# Recognition of an arsenate reductase by a helical minibinder

A surface that mixes hydrocarbon with charge poses a double problem. A binding partner must cover the nonpolar side chains closely enough to exclude water, while leaving the charged groups either solvated or paired. The site studied here, on an arsenate reductase from Azospirillaceae, was of this kind: aliphatic and aromatic residues from helices and strands lay beside several arginines.

Target sequence: MAKTYRVLFLCQFNSARSIMAEAVMRHWGGTRFEVFSAGPEPLPECNPIALDLLTKARIPTDGLHPKSWHEFAGPDTMPMDFIFHACDMSARTDAPTWPGNPVIAHWGFPDPQGFVGSEVERRALFNLLFGMIERRVRIFCSLPEHRLERMTTEGLAALHSHSGERWAEAG

Starting minibinder: NSEEEEEEEKMKALIAKLDGMSTDDIIALLKAAFESDSEEGLFILKTIAIYALYGPDYFLLRR

In silico complex, binder last:
Amino acid sequence: MAKTYRVLFLCQFNSARSIMAEAVMRHWGGTRFEVFSAGPEPLPECNPIALDLLTKARIPTDGLHPKSWHEFAGPDTMPMDFIFHACDMSARTDAPTWPGNPVIAHWGFPDPQGFVGSEVERRALFNLLFGMIERRVRIFCSLPEHRLERMTTEGLAALHSHSGERWAEAG
Amino acid sequence: NSEEEEEEEKMKALIAKLDGMSTDDIIALLKAAFESDSEEGLFILKTIAIYALYGPDYFLLRR
């Protein structure tokens, strides 16, 4: 039974890393994934370098905007299957209670906001971040559907156990 | 136990190899492992899934 997996990328400002991850996964994942991004302290606009890199990579940017993570935690929201932390927010204690039982993973990409240097160097850092994000997203999106389904039903423990069962046949 | 330690060492070695591979080659390996329908293929797929979620530092982050 084919599923569309719902994926939420989080970072503090929802302007660069989570925006790039959302766009990249929407592009590479096609109809297998329904992708969103959010953050606790959304900025007014997406980062212009992030948008420029997406455009240069021919990845659609329509509809990308920073938004509050509360939009995905309300009682009438559909649950996420996966929630990825695109930045380190481990010090925060104010995360919403997410509906359902999403698989939560921490990708923790470097924060470009602390960079000090020329515009050329800043753009090179963003390009490196984009490549890191694209690599992780493309590999994840290539996982077979049965594997993704086991993660959502059994959680991350399924990644660490070995049953000897064939991947195409659920146990 | 020694079986768990042996599996961890195999996985560490594979993650190191994955980290040196191109994204396209990892995806090709993933597809081949899935299509093989073998215990070795299942181990490779499990390792790639861990690599996809946690990156090359999975074992370093755990200790």
């Amino acid at each position: 039974m084919a599923k569309t997996y719902r994926v939420l990328f989080l970072c503090q400002f929802n302007s660069a890393r989570s925006i790039m991850a959302e766009a990249v996964m929407r592009h590479w994942g096609g109809t297998r994934f329904e992708v969103f991004s959010a953050g606790p302290e959304p900025l007014p606009e997406c980062n212009p370098i992030a948008l420029d890199l997406l455009t240069k990579a021919r990845i659609p940017t329509d509809g990308l905007h920073p938004k509050s993570w509360h939009e995905f935690a309300g009682p009438d929201t559909m649950p996420m299957d996966f929630i990825f932390h695109a930045c380190d927010m481990s010090a925060r204690t104010d995360a919403p209670t997410w509906p359902g039982n999403p698989v939560i993973a921490h990708w923790g990409f470097p924060d470009p906001q602390g960079f000090v240097g020329s515009e050329v160097e800043r753009r090179a850092l963003f390009n490196l971040l984009f490549g890191m994000i694209e690599r992780r997203v493309r590999i994840f999106c290539s996982l077979p559907e049965h594997r993704l389904e086991r993660m959502t039903t059994e959680g991350l423990a399924a990644l660490h156990s070995h049953s000897g069962e064939r991947w195409a046949e659920a146990g | 136990n020694s079986e768990e330690e042996e599996e961890e060492e195999k996985m560490k070695a594979l993650i190191a190899k994955l980290d040196g591979m191109s994204t396209d080659d990892i995806i090709a390996l993933l597809k081949a492992a899935f299509e093989s329908d073998s215990e070795e293929g299942l181990f490779i797929l499990k390792t790639i899934a861990i690599y996809a979620l946690y990156g090359p530092d999975y074992f370093l982050l755990r200790r």

All structures and effects on binding were computed, and are presumably reasonable estimates rather than measurements.

The binder had 63 residues, so every higher number below belongs to the target. Its second helix lay against target R135, R138, I139 and S142 through P144, with binder D24 forming a salt bridge to R138. Target R135 was hydrogen-bonded to binder T23 and Y51 and to the backbone of L18 and M21. From the third helix, binder L53 reached target F84, A105, F140 and M151.

Each variant was made from the best design so far, called the reference, and compared with it.

## K46->E and L53->D

Judged against the starting design, the variant with K46->E and L53->D had a far looser predicted hold on the target. In helix 3, K46 had only grazed the target, whereas L53 had nestled among nonpolar side chains. The variant could not be placed reliably. The cost of burying a carboxylate at position 53 was a likely cause, although the charge reversal at 46 was not tested separately.

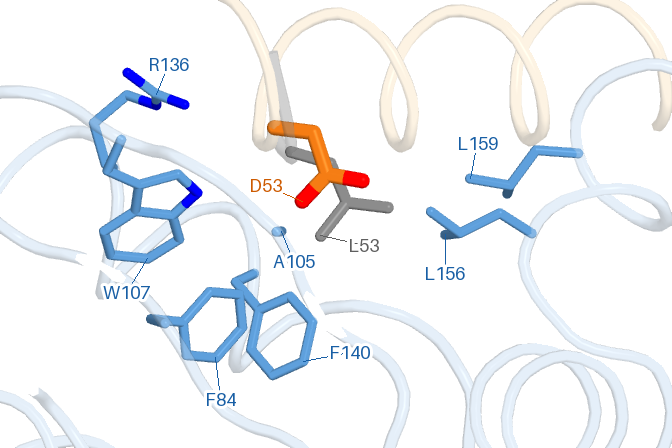
L53->D laid onto the reference pose near target F84, A105 and F140, with the old side chain gray, the new one orange and target residues blue. In every panel, a dashed line is a polar contact in that particular model; the text follows the consensus of the predictions, so the two can differ.

## L30->Y

With L30->Y, recognition was predicted to deteriorate sharply. The leucine, in helix 2, had rested against target S142 and L143, and no trustworthy binding arrangement emerged with tyrosine. The space probably could not accommodate a long, rigid ring with a polar tip.

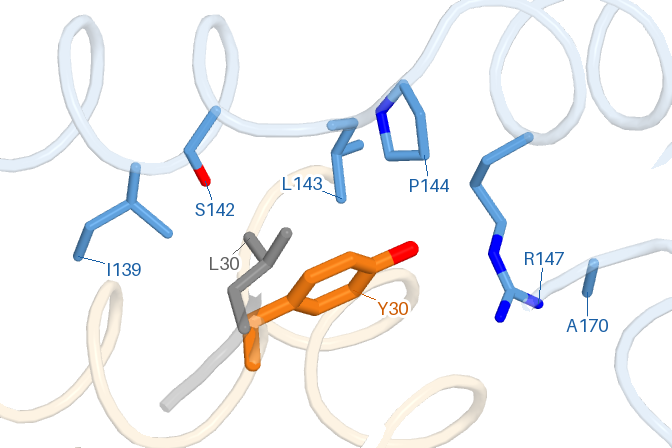
L30->Y beside target I139, S142, L143 and P144.

## E7->P and I48->M

Computed affinity declined steeply with E7->P and I48->M. E7 had made no consistent target contact, I48 in helix 3 had only brushed target I139, and the variant's placement was uncertain. Lost contacts therefore explained little. Proline, which lacks a backbone NH, may have disturbed helix 1, but either mutation could have been responsible.

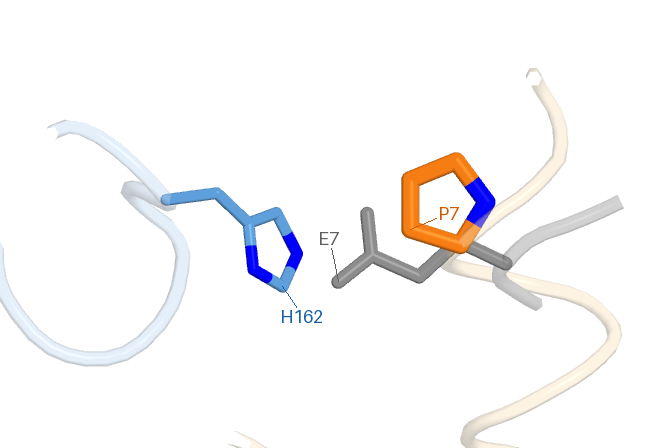
E7->P with target H162.

## L42->K

The L42->K variant showed far better predicted binding and became the reference. Neither side chain at this helix 3 position touched the target consistently, so the contacts did not explain the gain. One possibility was that lysine suited a water-facing position better than leucine did.

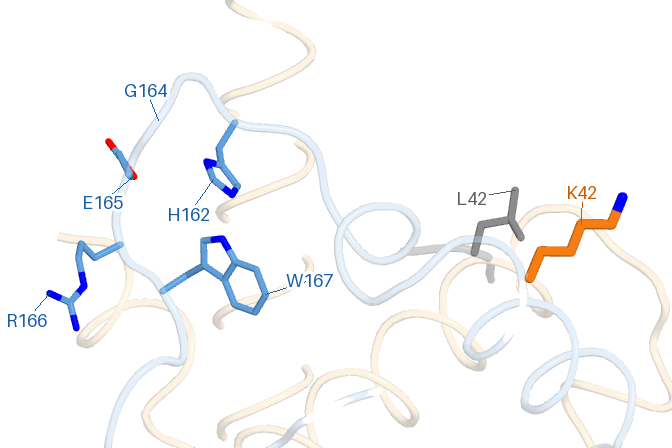
L42->K with target H162, E165, R166 and W167.

## M21->K

Built from the new reference, the M21->K variant was predicted to be much the weaker binder. The backbone of M21, in the loop before helix 2, had hydrogen-bonded to target R135. Lysine lost that bond, and binder L53 also came away from target F140 and M151. Since lysine offers the same backbone groups, the methionine side chain had presumably helped to hold the loop in position.

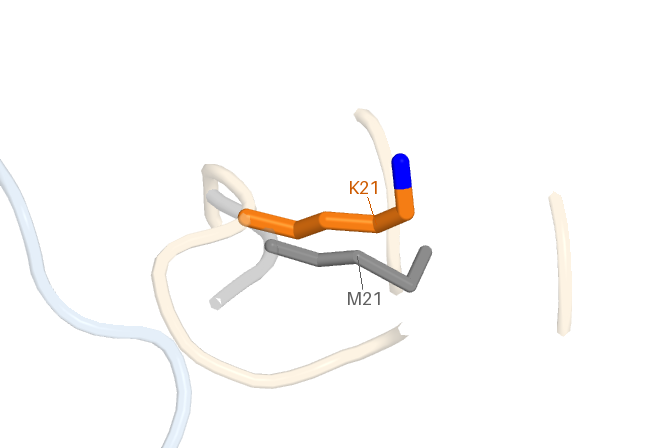
M21->K, with the old binder laid onto the new pose and no target residue near enough to draw.

## I26->V and L53->I

Against the reference, the variant with I26->V and L53->I had a firmer modelled hold, and both mutations were carried forward. In helix 2, the smaller V26 still met target I139. I53 kept the backbone hydrogen bonds to target W107 and R136 and the packing against F140 and M151, but exchanged F84 for L143.

Binder I27 and A52 also gained contact with target I139, and Y54 with A105. These modest changes of nonpolar shape may have let the helices seat more closely, though neither mutation could be credited alone.

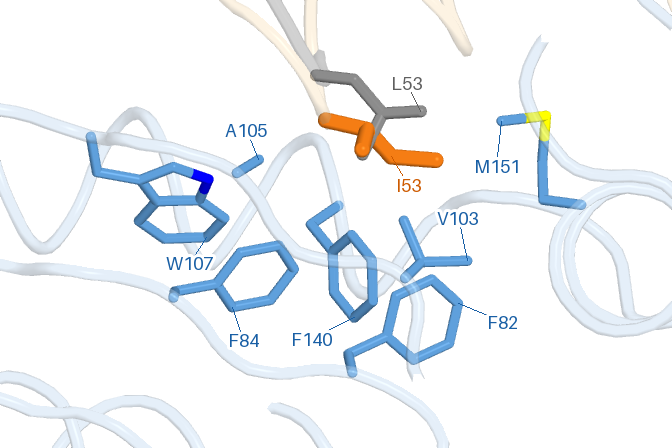
L53->I among target F84, W107, F140 and M151.

## L45->F

When L45->F was made, predicted recognition deteriorated. The ring lay against target P144 and R147, as leucine had. Elsewhere, binder Y54 gained target V103, but A49 lost L143, A52 lost F140, and Y58 lost its hydrogen bond to H160. The extra bulk appeared to have nudged helix 3 out of its previous fit.

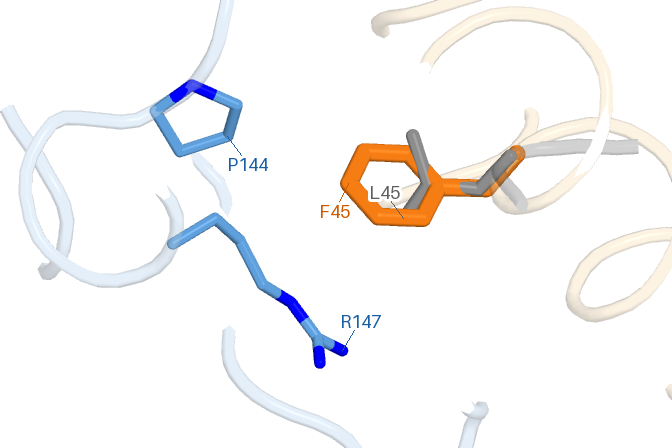
L45->F beside target P144 and R147, with the old binder laid onto the new pose.

## L18->W, D24->Y, Y51->W and I53->M

Expected affinity fell far below the reference with L18->W, D24->Y, Y51->W and I53->M. The original residues had all served the interface: L18 and Y51 bonded to target R135, D24 paired with R138, and I53 lay against F140, L143 and M151. No dependable pose was found for the variant. Added bulk and the removal of a carboxylate and a hydroxyl were plausible but inseparable causes.

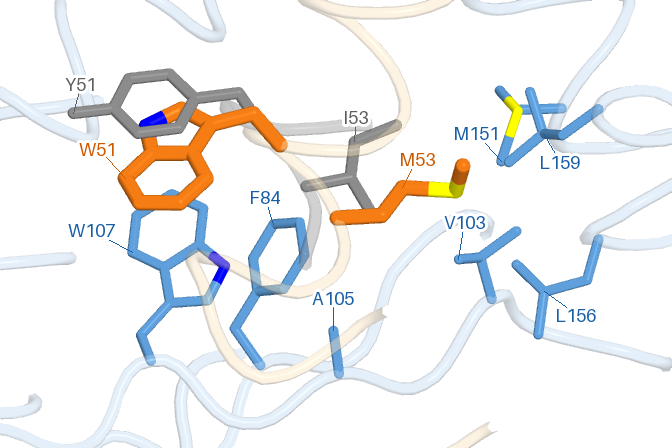
I53->M and Y51->W laid onto the reference pose, with target F84, W107 and M151.

## E7->S

The E7->S variant showed essentially unchanged binding in the prediction and was not retained. Serine touched target W167, where glutamate had had no regular partner. Neither that contact nor the lost charge in helix 1 seemed to matter much.

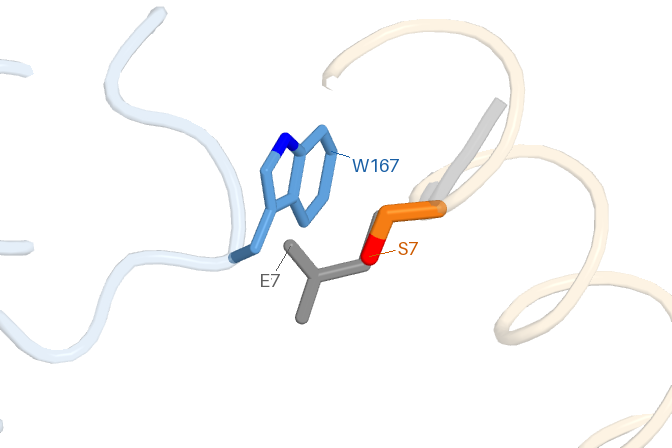
E7->S near target W167, with the old binder laid onto the new pose.

## S22->D

Made from the same reference, the S22->D variant was computed to be neither clearly stronger nor weaker, and was set aside. Both residues at this loop position only skimmed target R135, and the Y58 hydrogen bond to target H160 was lost. Placing an acid near an arginine was not enough to create a salt bridge.

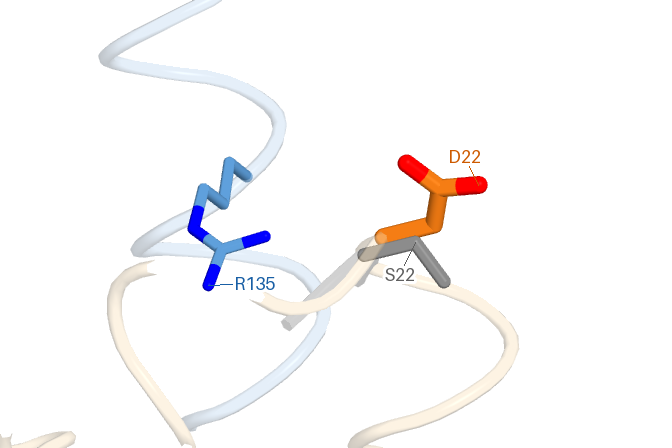
S22->D beside target R135.

## I48->E

Compared with the reference, the I48->E variant had a far looser predicted hold. Isoleucine had lightly touched target I139 and L143. Glutamate formed salt bridges with R135 and R136, but with the binder in a different pose. A charge was probably ill suited to the original nonpolar surroundings, and the new ion pairs apparently did not repay the rearrangement.

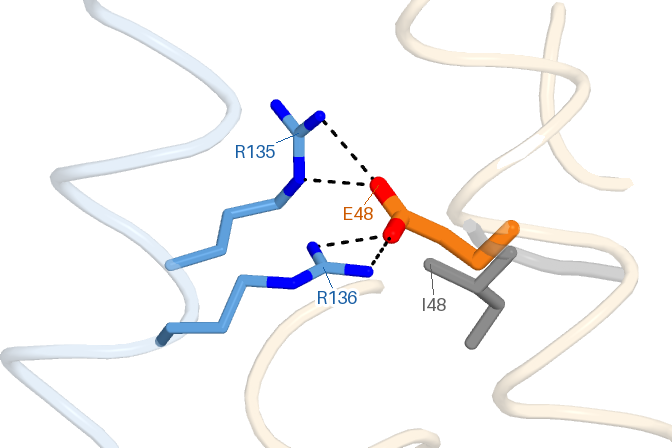
I48->E with target R135 and R136, the old binder laid onto the new pose.

## I15->F, F34->D, Y54->F and L61->R

With I15->F, F34->D, Y54->F and L61->R, recognition was predicted to improve, and this variant became the reference. In helix 3, F54 kept the tyrosine's contacts with target A105, M151 and L156 and added V103 and L159, as might suit a ring freed of its hydroxyl. In helix 2, D34 stayed against target P144 and hydrogen-bonded to H146, on which phenylalanine had simply rested.

F15 in helix 1 had no lasting target contact, and R61 in helix 4 just reached target H106. Binder A52 gained packing against L143, and P56 against R136. Positions 34 and 54 offered the most visible explanations, but no variant isolated them.

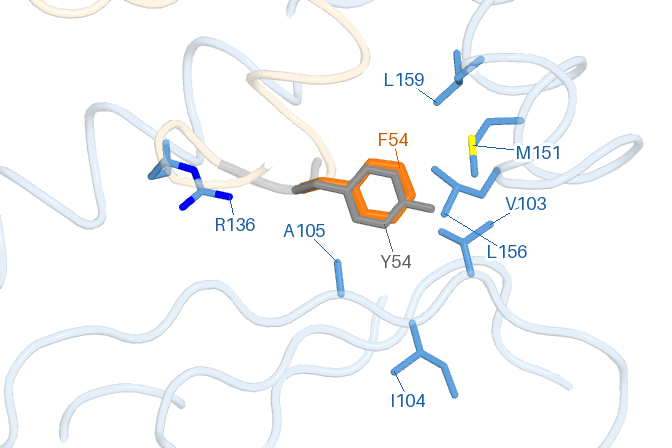
Y54->F among target V103, A105, M151, L156 and L159.

## T23->E and Y51->V

Modelled affinity dropped sharply with T23->E and Y51->V. Both original residues had hydrogen-bonded to target R135, and neither replacement did. E23 gained a salt bridge to target R138 but approached the like charge of E134, while V51 scarcely reached R136. Binder A52 also lost I139, and P56 lost R136. Repulsion and the poorer bonding around R135 probably outweighed the new ion pair.

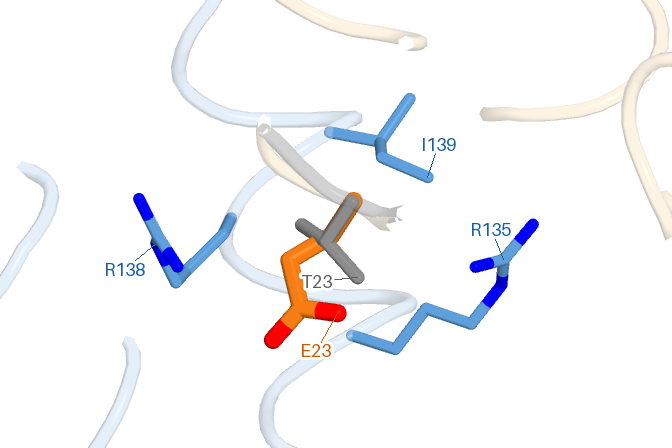
T23->E beside target R135, R138 and I139.

## E7->D and R62->L

The variant with E7->D and R62->L showed about the same predicted binding, leaving the reference in place. Position 7 lost a glancing contact with target H162, and position 62, in helix 4, no longer lay against H160. Both contacts seemed dispensable.

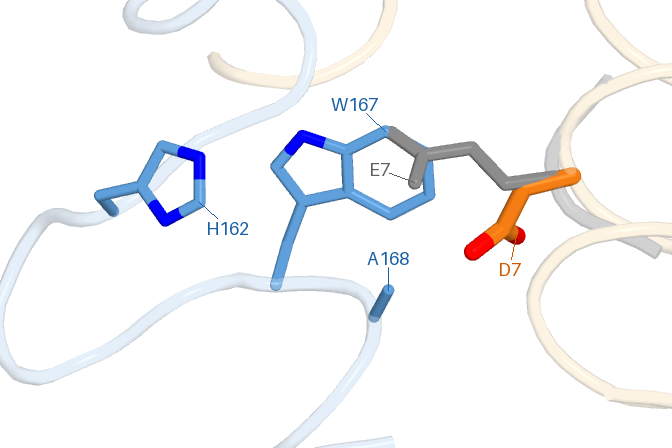
E7->D with target H162, W167 and A168.

## E39->P

The E39->P variant was modelled as neither stronger nor weaker than the reference and was not kept. Neither residue engaged the target steadily, although binder Y58 gained contact with target W167. Proline may have been tolerated because it lay early in helix 3, where a backbone NH is less needed.

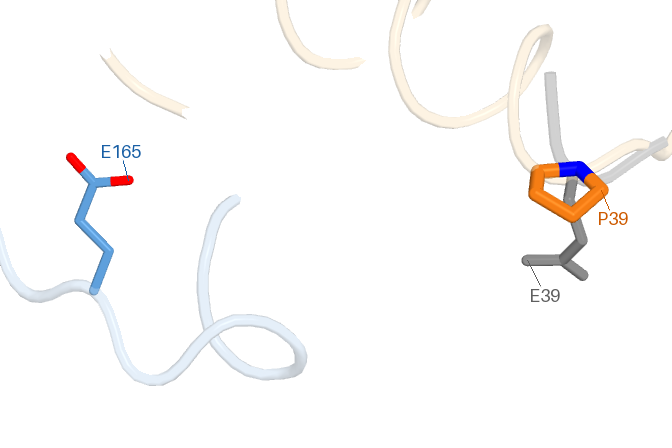
E39->P with target E165.

## I48->L

The predicted hold of the I48->L variant was about as firm as that of the reference, which stood. Leucine still brushed target L143 but no longer I139. The hydrogen bonds from Y51 to target R135 and from the A52 backbone to R136 disappeared without evident cost. Taken with the glutamate result, this suggested that leucine preserved a useful nonpolar character.

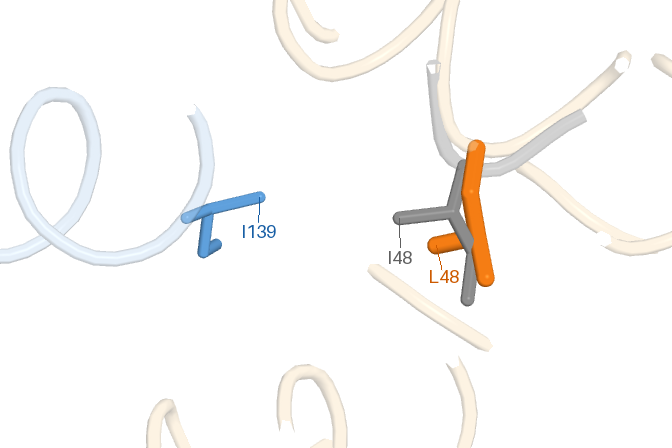
I48->L beside target I139.

## M11->V, A52->Q, I53->V and P56->D

Once M11->V, A52->Q, I53->V and P56->D were made, computed recognition deteriorated greatly. Q52 made backbone bonds to target W107 and R136 but lost alanine's packing against F140 and L143. V53 lost L143 and its own bond to W107, and D56, in a loop, left R136. V11 in helix 1 newly touched target W167.

The pose shifted, separating binder I27 from I139, Y51 from R135 and F54 from M151. Crowding by the larger, polar glutamine was one plausible cause among several.

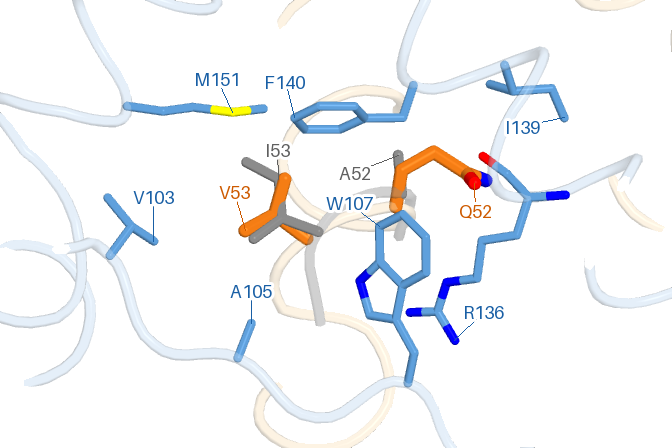
I53->V and A52->Q with target W107, R136, I139, F140 and M151.

## L45->A and I53->L

Predicted affinity hardly departed from the reference with L45->A and I53->L, and neither was adopted. A45 lost target P144 and only grazed R147. L53 kept M151 and the backbone bond to W107, while trading F140 and L143 for F82, F84 and V103.

Binder D34 gained packing against H146 and a salt bridge to R147, whereas I27 lost I139, and Y51 and A52 lost their bonds to R135 and R136. Gains and losses may have roughly cancelled.

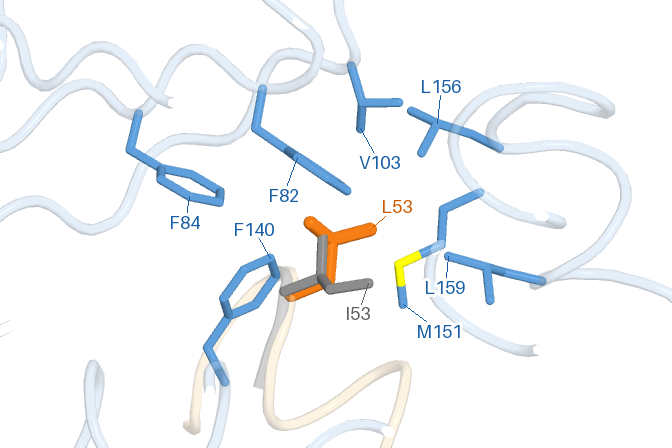
I53->L among target F82, F84, V103, F140 and M151.

## The resulting design

The best design carried I15->F, I26->V, F34->D, L42->K, L53->I, Y54->F and L61->R. It was predicted to bind far better than the start, with a confidently modelled interface.

Final sequence: NSEEEEEEEKMKALFAKLDGMSTDDVIALLKAADESDSEEGKFILKTIAIYAIFGPDYFLRRR

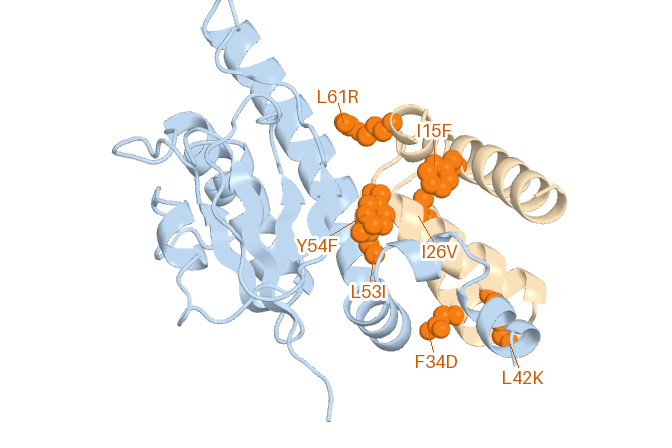
The final complex, with the target pale blue, the binder pale orange and side chains that differ from the start as orange spheres.

## What the predictions favored

The predictions favored a nonpolar core on binder helix 3: a small alanine at 52 against target I139, F140 and L143, isoleucine or leucine at 53, and phenylalanine at 54 against V103, A105, M151, L156 and L159. Backbone hydrogen bonds to target W107 and R136 accompanied this packing, and aliphatic residues at binder 26, 27, 30, 48 and 50 surrounded it.

At the polar edge, the favored design met target R135 with T23, Y51 and the backbone of L18 and M21, paired D24 with R138, and bonded D34 to H146. Lysine was strongly preferred to leucine at binder 42, for reasons the contacts did not reveal.

Single mutations argued against aromatic bulk at binder 30 and 45, lysine at 21 and glutamate at 48. Combined mutations cast less certain doubt on proline at 7, aspartate at 53, glutamine at 52, and replacing T23 and Y51 together. In these predictions, a new salt bridge to the target's arginines was no substitute for a well-fitted nonpolar core.